Mutating a minibinder against a DUF736 domain-containing protein

Target sequence: MVAARETKEDTNMATIGNFTVNGNGFVGTVKTLALGTVKAKIVPVERTSENSPDFRILAGANIEFGAVWKKKNKDTGREYHSVKLDDPSFPAAIYATLVEIEGEEGYSLIWSRPSRD

Starting binder sequence: SEREIYSGMMDMAFSFLDKNGLSVSRFLRLLKNAPVPASGLSRNGTVELYLRAAEQVARESKLDPAKFERFRREFRREFAQ

Here is the predicted structure of the unmutated complex.
Amino acid sequence: MVAARETKEDTNMATIGNFTVNGNGFVGTVKTLALGTVKAKIVPVERTSENSPDFRILAGANIEFGAVWKKKNKDTGREYHSVKLDDPSFPAAIYATLVEIEGEEGYSLIWSRPSRD
Amino acid sequence: SEREIYSGMMDMAFSFLDKNGLSVSRFLRLLKNAPVPASGLSRNGTVELYLRAAEQVARESKLDPAKFERFRREFRREFAQ
């Protein structure tokens, strides 16, 4: 059994994007190893069902690569945004949370990197 | 769904923190700054990451350890594989 060790590979941090409010949506960047740095817009969409997203995420020439669902904790009323990033070029969908952190500018897109195994 | 599982982890953590007057912002900073292997984390690894961050916030605020242990047990029961 080989002991696991922390290496410089840990530089892939949980924050994979930053956004600011723009109109009824958000604008910002998404940064991953596969994508590099991509300018993105989070734009509202009309819901078609209870499970449909509240926003879609667009890159460049309006290429959709994600969706956002507004969430509200039923016990405390805290609002947050659940995010899915997905594109044929991704090996797997990326699940993240878009949150505002007190003392930090704008919104952070926080991701827990899933195991590839 | 996988989205609902990870969203649920965050939701349950937020509920615990808010109900006990603990800092959600501190929790989020701990998560975003935590070292993560380039190979990623399993679901159980993610569960433990969230618990470590929440525990640190609870300890900084001197929350009764019994309350945190109850949360830990419930969180693992709900989300661990």

The binder's first helix lay across target strands bearing W69, Y80, Y95 and T97, reaching target D75, T76 and R78. Its second helix met target V99, I101, E102, E104 and I110, and a loop touched target R113 and S115. All structures and outcomes here were predicted by a model, not measured. Mutations always refer to the binder, and its partners are marked as target residues.

Trial 1 made D18E, L41R and L63G. D18 had touched target T76 and formed a salt bridge with target R78, L41 had backbone hydrogen bonds with target R113 and S115, and L63 had no stable contact. The predicted effect on binding was favorable, and this became the current lead. E18 kept the salt bridge, packed against R78 and hydrogen-bonded to T76, while R41 kept only the S115 bond. Glutamate's extra reach may have helped, though no mutation was isolated.

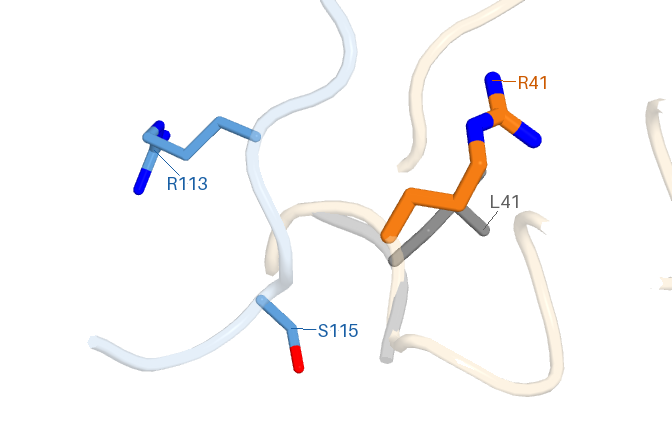
L41R beside target R113 and S115, with the old side chain gray, the new one orange and target residues blue. Here and below, any dashes link polar atoms that lie close in one sampled model; the text goes by what most predictions agree on, which may be fewer bonds.

Trial 2 combined L31F with R41L. L31 had grazed target A14, and R41 had bonded to target S115 through its backbone. Predicted binding was about level with the current lead, which stayed. F31 reached target I110 to no evident net benefit, and L41 kept the backbone bond, which needs no particular side chain.

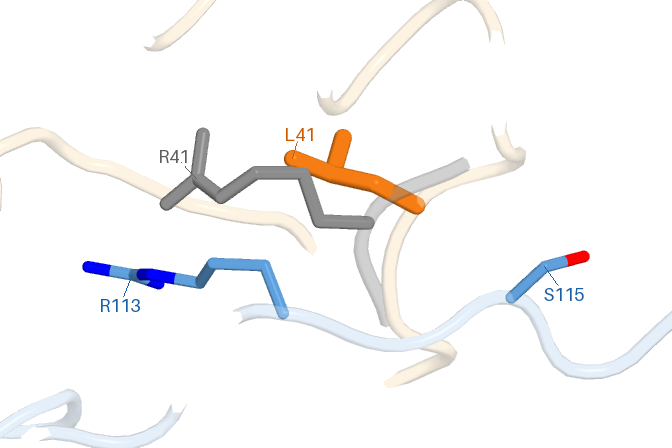
R41L beside target R113 and S115.

Trial 3 made S25N and R70K. S25 had hydrogen-bonded to the backbone of target E102, while R70 had no lasting contact. The computed outcome for target engagement was essentially no change, so neither was kept. N25 made the same bond, suggesting that either small polar residue serves, and K70 remained uninvolved.

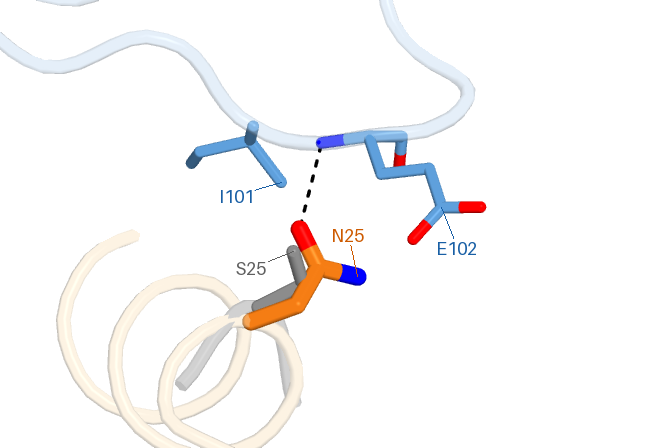
S25N beside target I101 and E102.

Trial 4 introduced F14Y, R29F and L31A. F14 had packed against target R78 and Y80, R29 had bonded to target E102's backbone and paired with target E104, and L31 had brushed target A14. In short, the model expected much worse binding. The pose shifted: Y14 left Y80 and bonded to target E100's backbone, A31 met target N12 and M13, and F29 lost contact. Removing a positive charge from an acidic patch and displacing the first helix were both plausible costs.

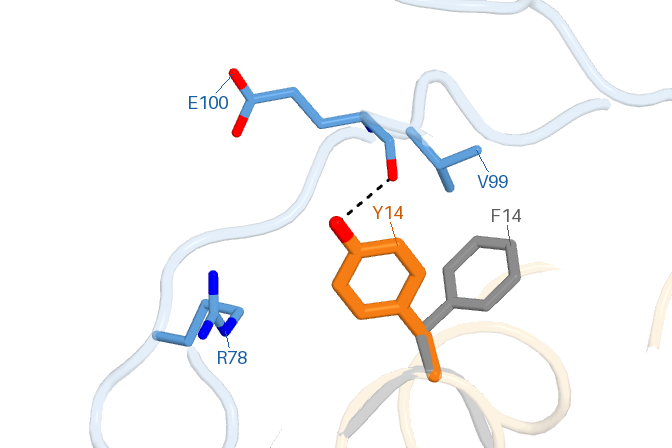
F14Y with target R78, V99 and E100, the old binder laid onto the new pose.

Trial 5 paired S15H with P35L. In the current lead, S15 hydrogen-bonded to target N73 and D75, and P35 had no consistent contact. The predicted effect was strongly unfavorable, and the model could not place the binder reliably. Histidine may have crowded a snug polar spot, or losing proline may have loosened the binder's short strand.

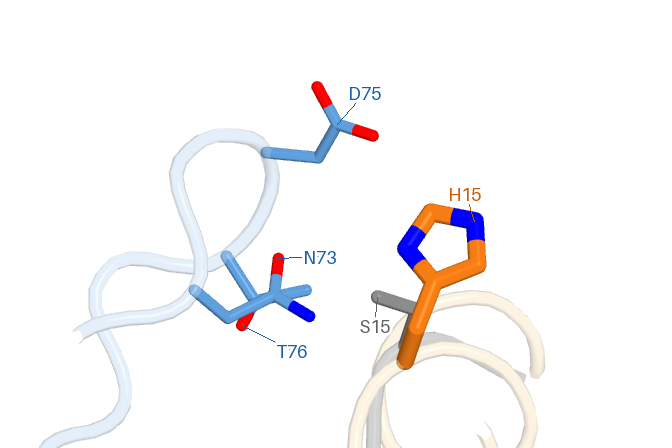
S15H near target N73, D75 and T76.

Trial 6 made R29A and Y50F. R29 had engaged target E102 and E104, while Y50 had skimmed target S112. Predicted binding fell far below the current lead. A29 only brushed target I101, and F50 made no stable contact. As in trial 4, the lost salt bridge was a likely contributor.

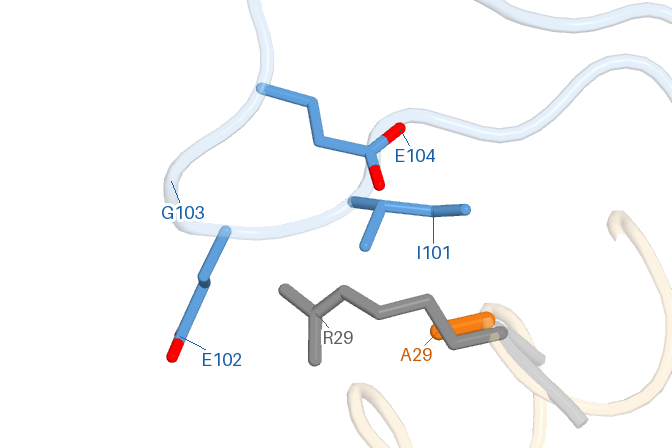
R29A beside target I101, E102 and E104.

Trial 7 combined R3L, E18M and S42H. R3 had rested on target W69 and Y95, near the like charge of target K71. E18 had bonded to target T76 and R78, and S42 had grazed target S115. The modelled outcome for engagement was a loss. L3 kept the aromatic packing without the repulsion, and H42 stayed marginal. M18 preserved packing but neither polar bond, which may have outweighed any relief at position 3.

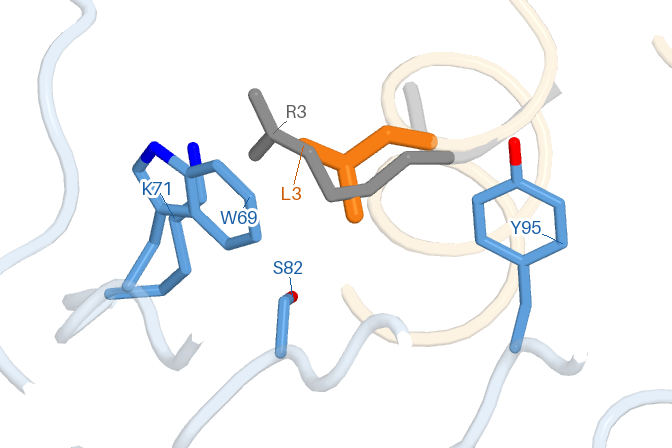
R3L among target W69, K71, S82 and Y95.

Trial 8 made F14Y and L28I. F14 had lain against target R78 and Y80, and L28 against target V99 and I101. The short version was a prediction of much worse binding, with no dependable pose. Both changes look conservative, but an added hydroxyl needs room and a partner, and isoleucine branches closer to the backbone. Either could have spoiled close packing.

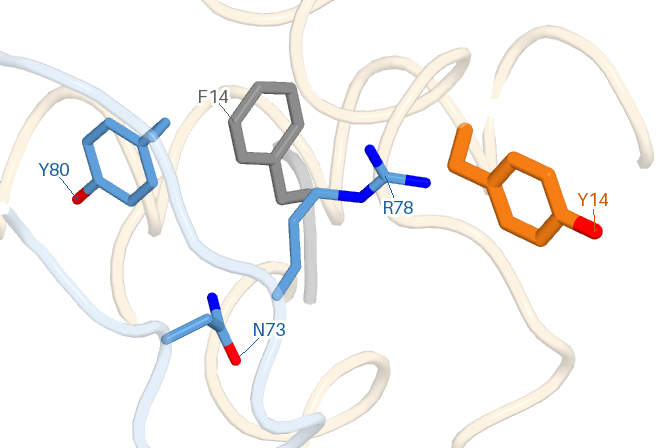
F14Y near target N73, R78 and Y80, the variant laid onto the earlier design's pose.

Trial 9 brought in M10S and E18A. M10 had packed on target T97, and E18 had held target T76 and R78. The computed effect on binding was highly unfavorable, and the binder's placement was uncertain. Shortening both side chains presumably removed nonpolar packing and a salt bridge together.

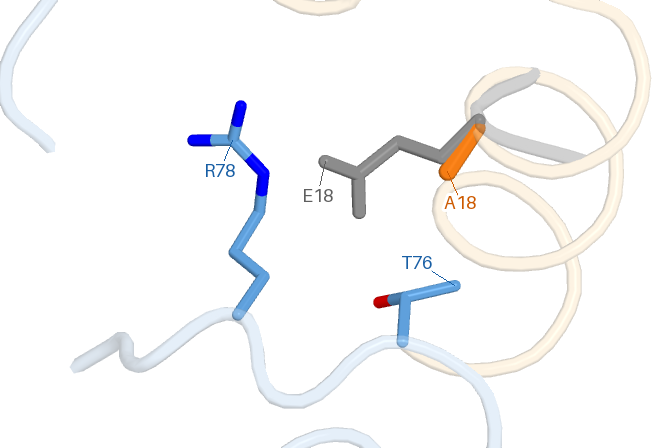
E18A near target T76 and R78, the variant laid onto the earlier design's pose.

Trial 10 made E18D and N33L. E18 had bonded to target T76 and R78, whereas N33 had no steady partner. Predicted binding dropped sharply against the current lead, again without a trustworthy pose. The starting design had docked with D18, so aspartate's shorter reach seemed an incomplete explanation.

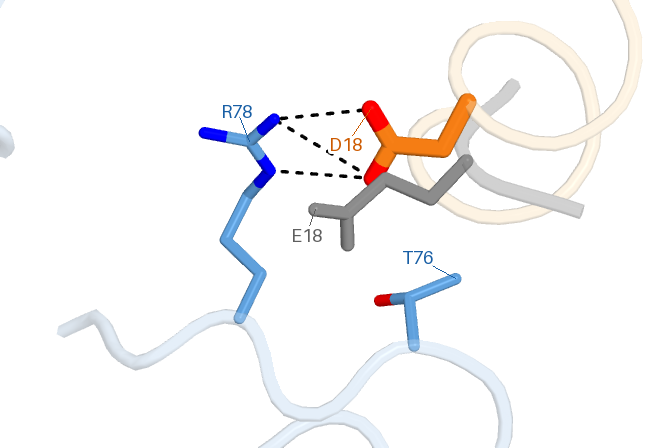
E18D near target T76 and R78.

Trial 11 paired S7D with R41L. S7 had only lightly touched target K71, Y80 and S82, and R41 had its backbone bond to target S115. The predicted outcome for engagement was an improvement, and both mutations entered the current lead. D7 hydrogen-bonded to target S82 and, through its backbone, to target Y80, while L41 brushed target R113 and P114. Since R41L had appeared in a neutral pair earlier, D7 was the likelier contributor.

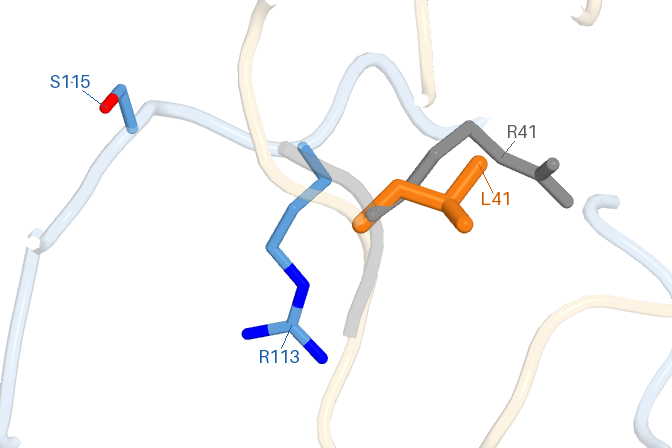
R41L next to target R113 and S115.

Trial 12 made A53P and S61A in the third helix, where neither residue had a stable target contact. In short, the model expected better binding, and this became the current lead. Neither new residue engaged the target. Elsewhere, L31 gained packing on target I110 and S25 lost its bond to target E102. The contacts did not clearly explain the gain, especially as proline usually strains a helix.

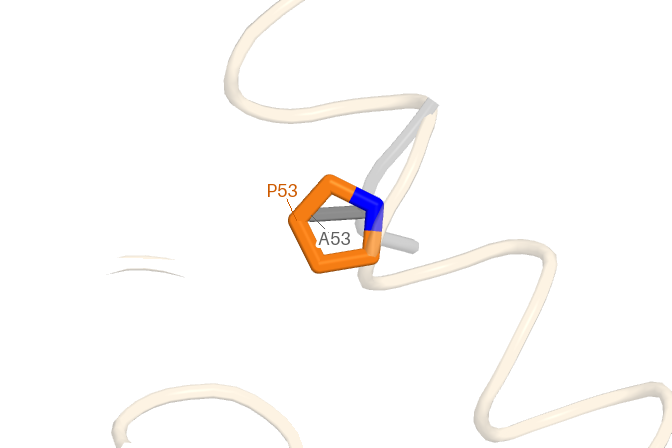
A53P, with no target residue close enough to be drawn.

Trial 13 restored two starting residues with D7S and E18D. D7 had bonded to target Y80 and S82, and E18 to target T76 and R78. The predicted effect on binding was unfavorable. S7 made only glancing contact, and D18 kept the salt bridge but lost the T76 hydrogen bond. This supported the longer side chains as a pair, without separating their contributions.

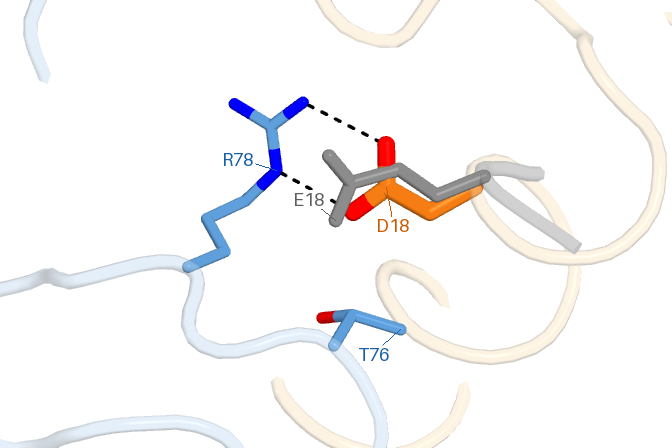
E18D beside target T76 and R78.

Trial 14 combined D7L, N33M and A38S. D7 had bonded to target Y80 and S82, N33 now rested on target M13, and A38 had packing and a backbone bond with target D10. Computed binding was far below the current lead. M33 and S38 kept those contacts, but L7 traded its hydrogen bonds for packing on target K71 and Y80, and R29 lost its salt bridge to target E104. Those polar losses probably mattered.

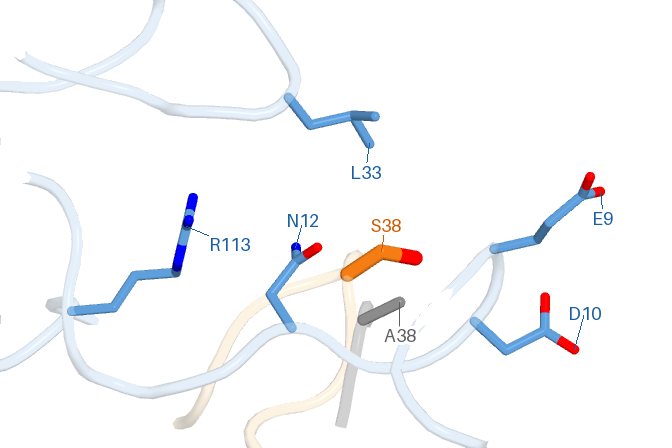
A38S near target E9, D10, N12 and R113.

Trial 15 made N33D, A34D and L41W. N33 had touched target M13, while backbone bonds joined A34 to target A14, and L41 to target R113 and S115. The modelled outcome for engagement was a loss. D33 lost contact, D34's backbone switched to R113, and W41 packed on target P114 and bonded to target R116's backbone. Backbone bonds to target D10 and T15 also vanished, suggesting that pairing along this edge had been disrupted.

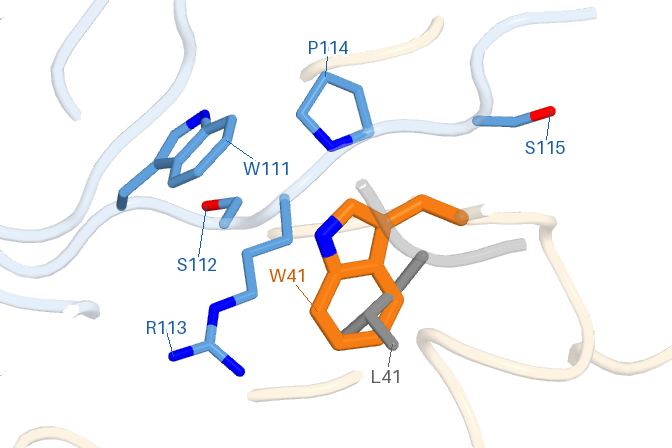
L41W beside target R113, P114 and S115.

Trial 16 introduced D11N, K19N and V36S. D11 had hydrogen-bonded to target N73 and Y80, and K19 had a salt bridge with target D75. V36 had paired with target N12's backbone and packed on target A14 and R113. The short version was much worse predicted binding. N11 lost the Y80 bond, N19 lost the salt bridge, and S36 kept only fleeting contacts. Any of these could have contributed.

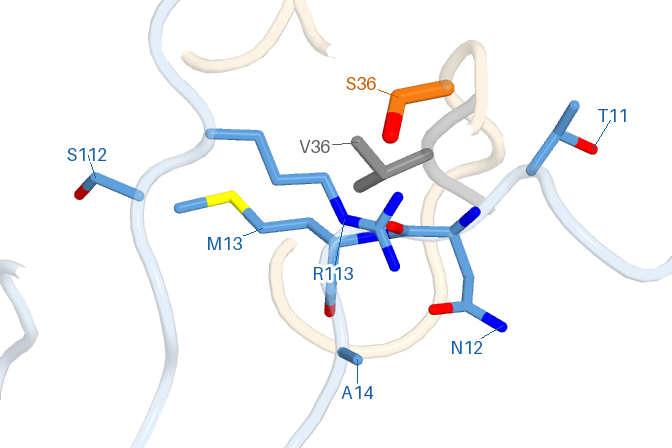
V36S near target N12, M13, A14 and R113.

Trial 17 made E18Y and V36A. E18 had bonded to target T76 and R78, and V36 had sat against target N12, A14 and R113. The computed effect on binding was strongly unfavorable. Y18 kept packing but no polar bonds, while A36 lost its packing and paired with target T11 instead. Valine suits strands better than alanine does, so the pairing may have slipped.

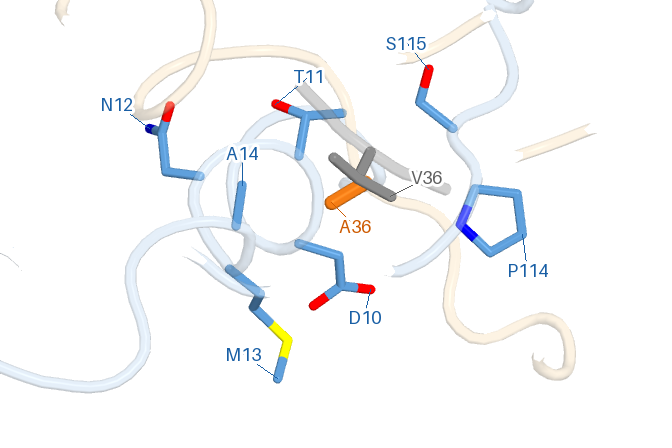
V36A near target T11, N12, M13 and A14.

Trial 18 combined D11H, V24E and S42A. D11 had bonded to target N73 and Y80, V24 had packed on target R78, and S42 had grazed target S115. Predicted binding fell steeply from the current lead, and no reliable pose emerged. A bulky ring in D11's polar niche or a charge at V24's packing site could have been responsible.

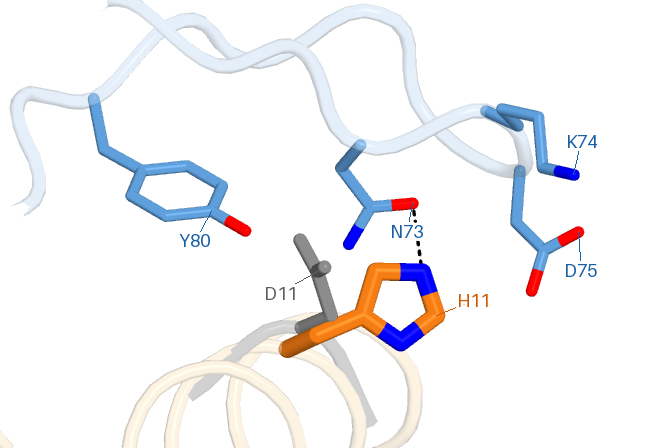
D11H near target N73, K74, D75 and Y80.

Trial 19 paired D7N with V36K. D7 had bonded to target Y80 and S82, and V36 had engaged target N12, A14 and R113. The predicted outcome for engagement was a large loss. N7 kept the hydrogen bonds, but K36 reached target M13 and W111, and backbone pairing with target D10, N12 and A14 disappeared. That pointed toward V36K, although losing D7's charge could also have mattered.

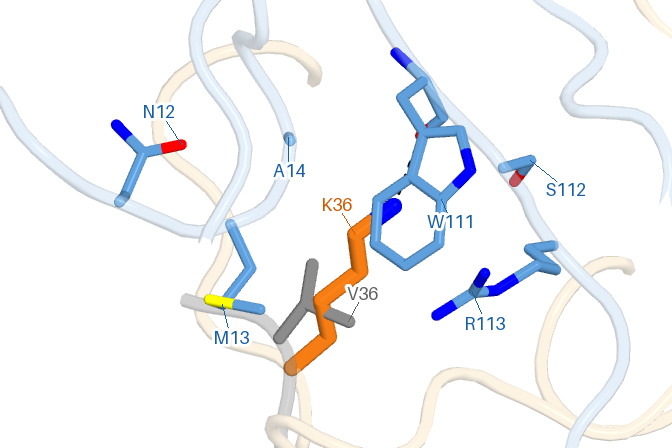
V36K among target N12, M13, A14, W111 and R113.

The best design came from trial 12 and carried S7D, D18E, A53P, S61A and L63G, with position 41 back to leucine. It had a confidently modelled interface and was predicted to bind far better than the start.

Final binder sequence: SEREIYDGMMDMAFSFLEKNGLSVSRFLRLLKNAPVPASGLSRNGTVELYLRPAEQVAREAKGDPAKFERFRREFRREFAQ

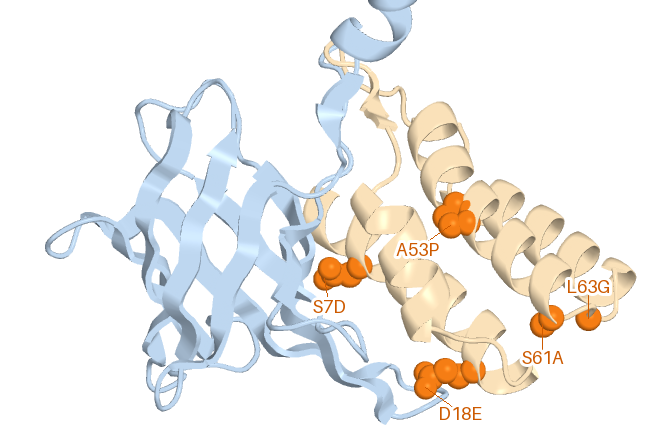
The final complex, with the target pale blue, the binder pale orange and side chains that differ from the start as orange spheres.

Because mutations came in groups, the preferences at individual positions remain inferences. On the binder's first helix, the predictions favor aspartate at 7 for target S82, aspartate at 11 for target N73 and Y80, and a small polar residue at 15. They favor glutamate at 18, long enough to engage both target T76 and R78. Positive side chains suit the target's acidic spots, with K19 facing target D75, and R29 and K32 facing target E104.

The predictions also favor keeping the nonpolar packing of binder M10, F14, V24 and L28, and a strand-forming valine at 36, where backbone pairing follows target D10 to T15. Binder positions 25 and 70 tolerated conservative swaps, and 41 accepted leucine or arginine. The changes to avoid are those that strip salt bridges, add bulk to tight polar sites, reshape F14 or L28, or disturb the strand pairing.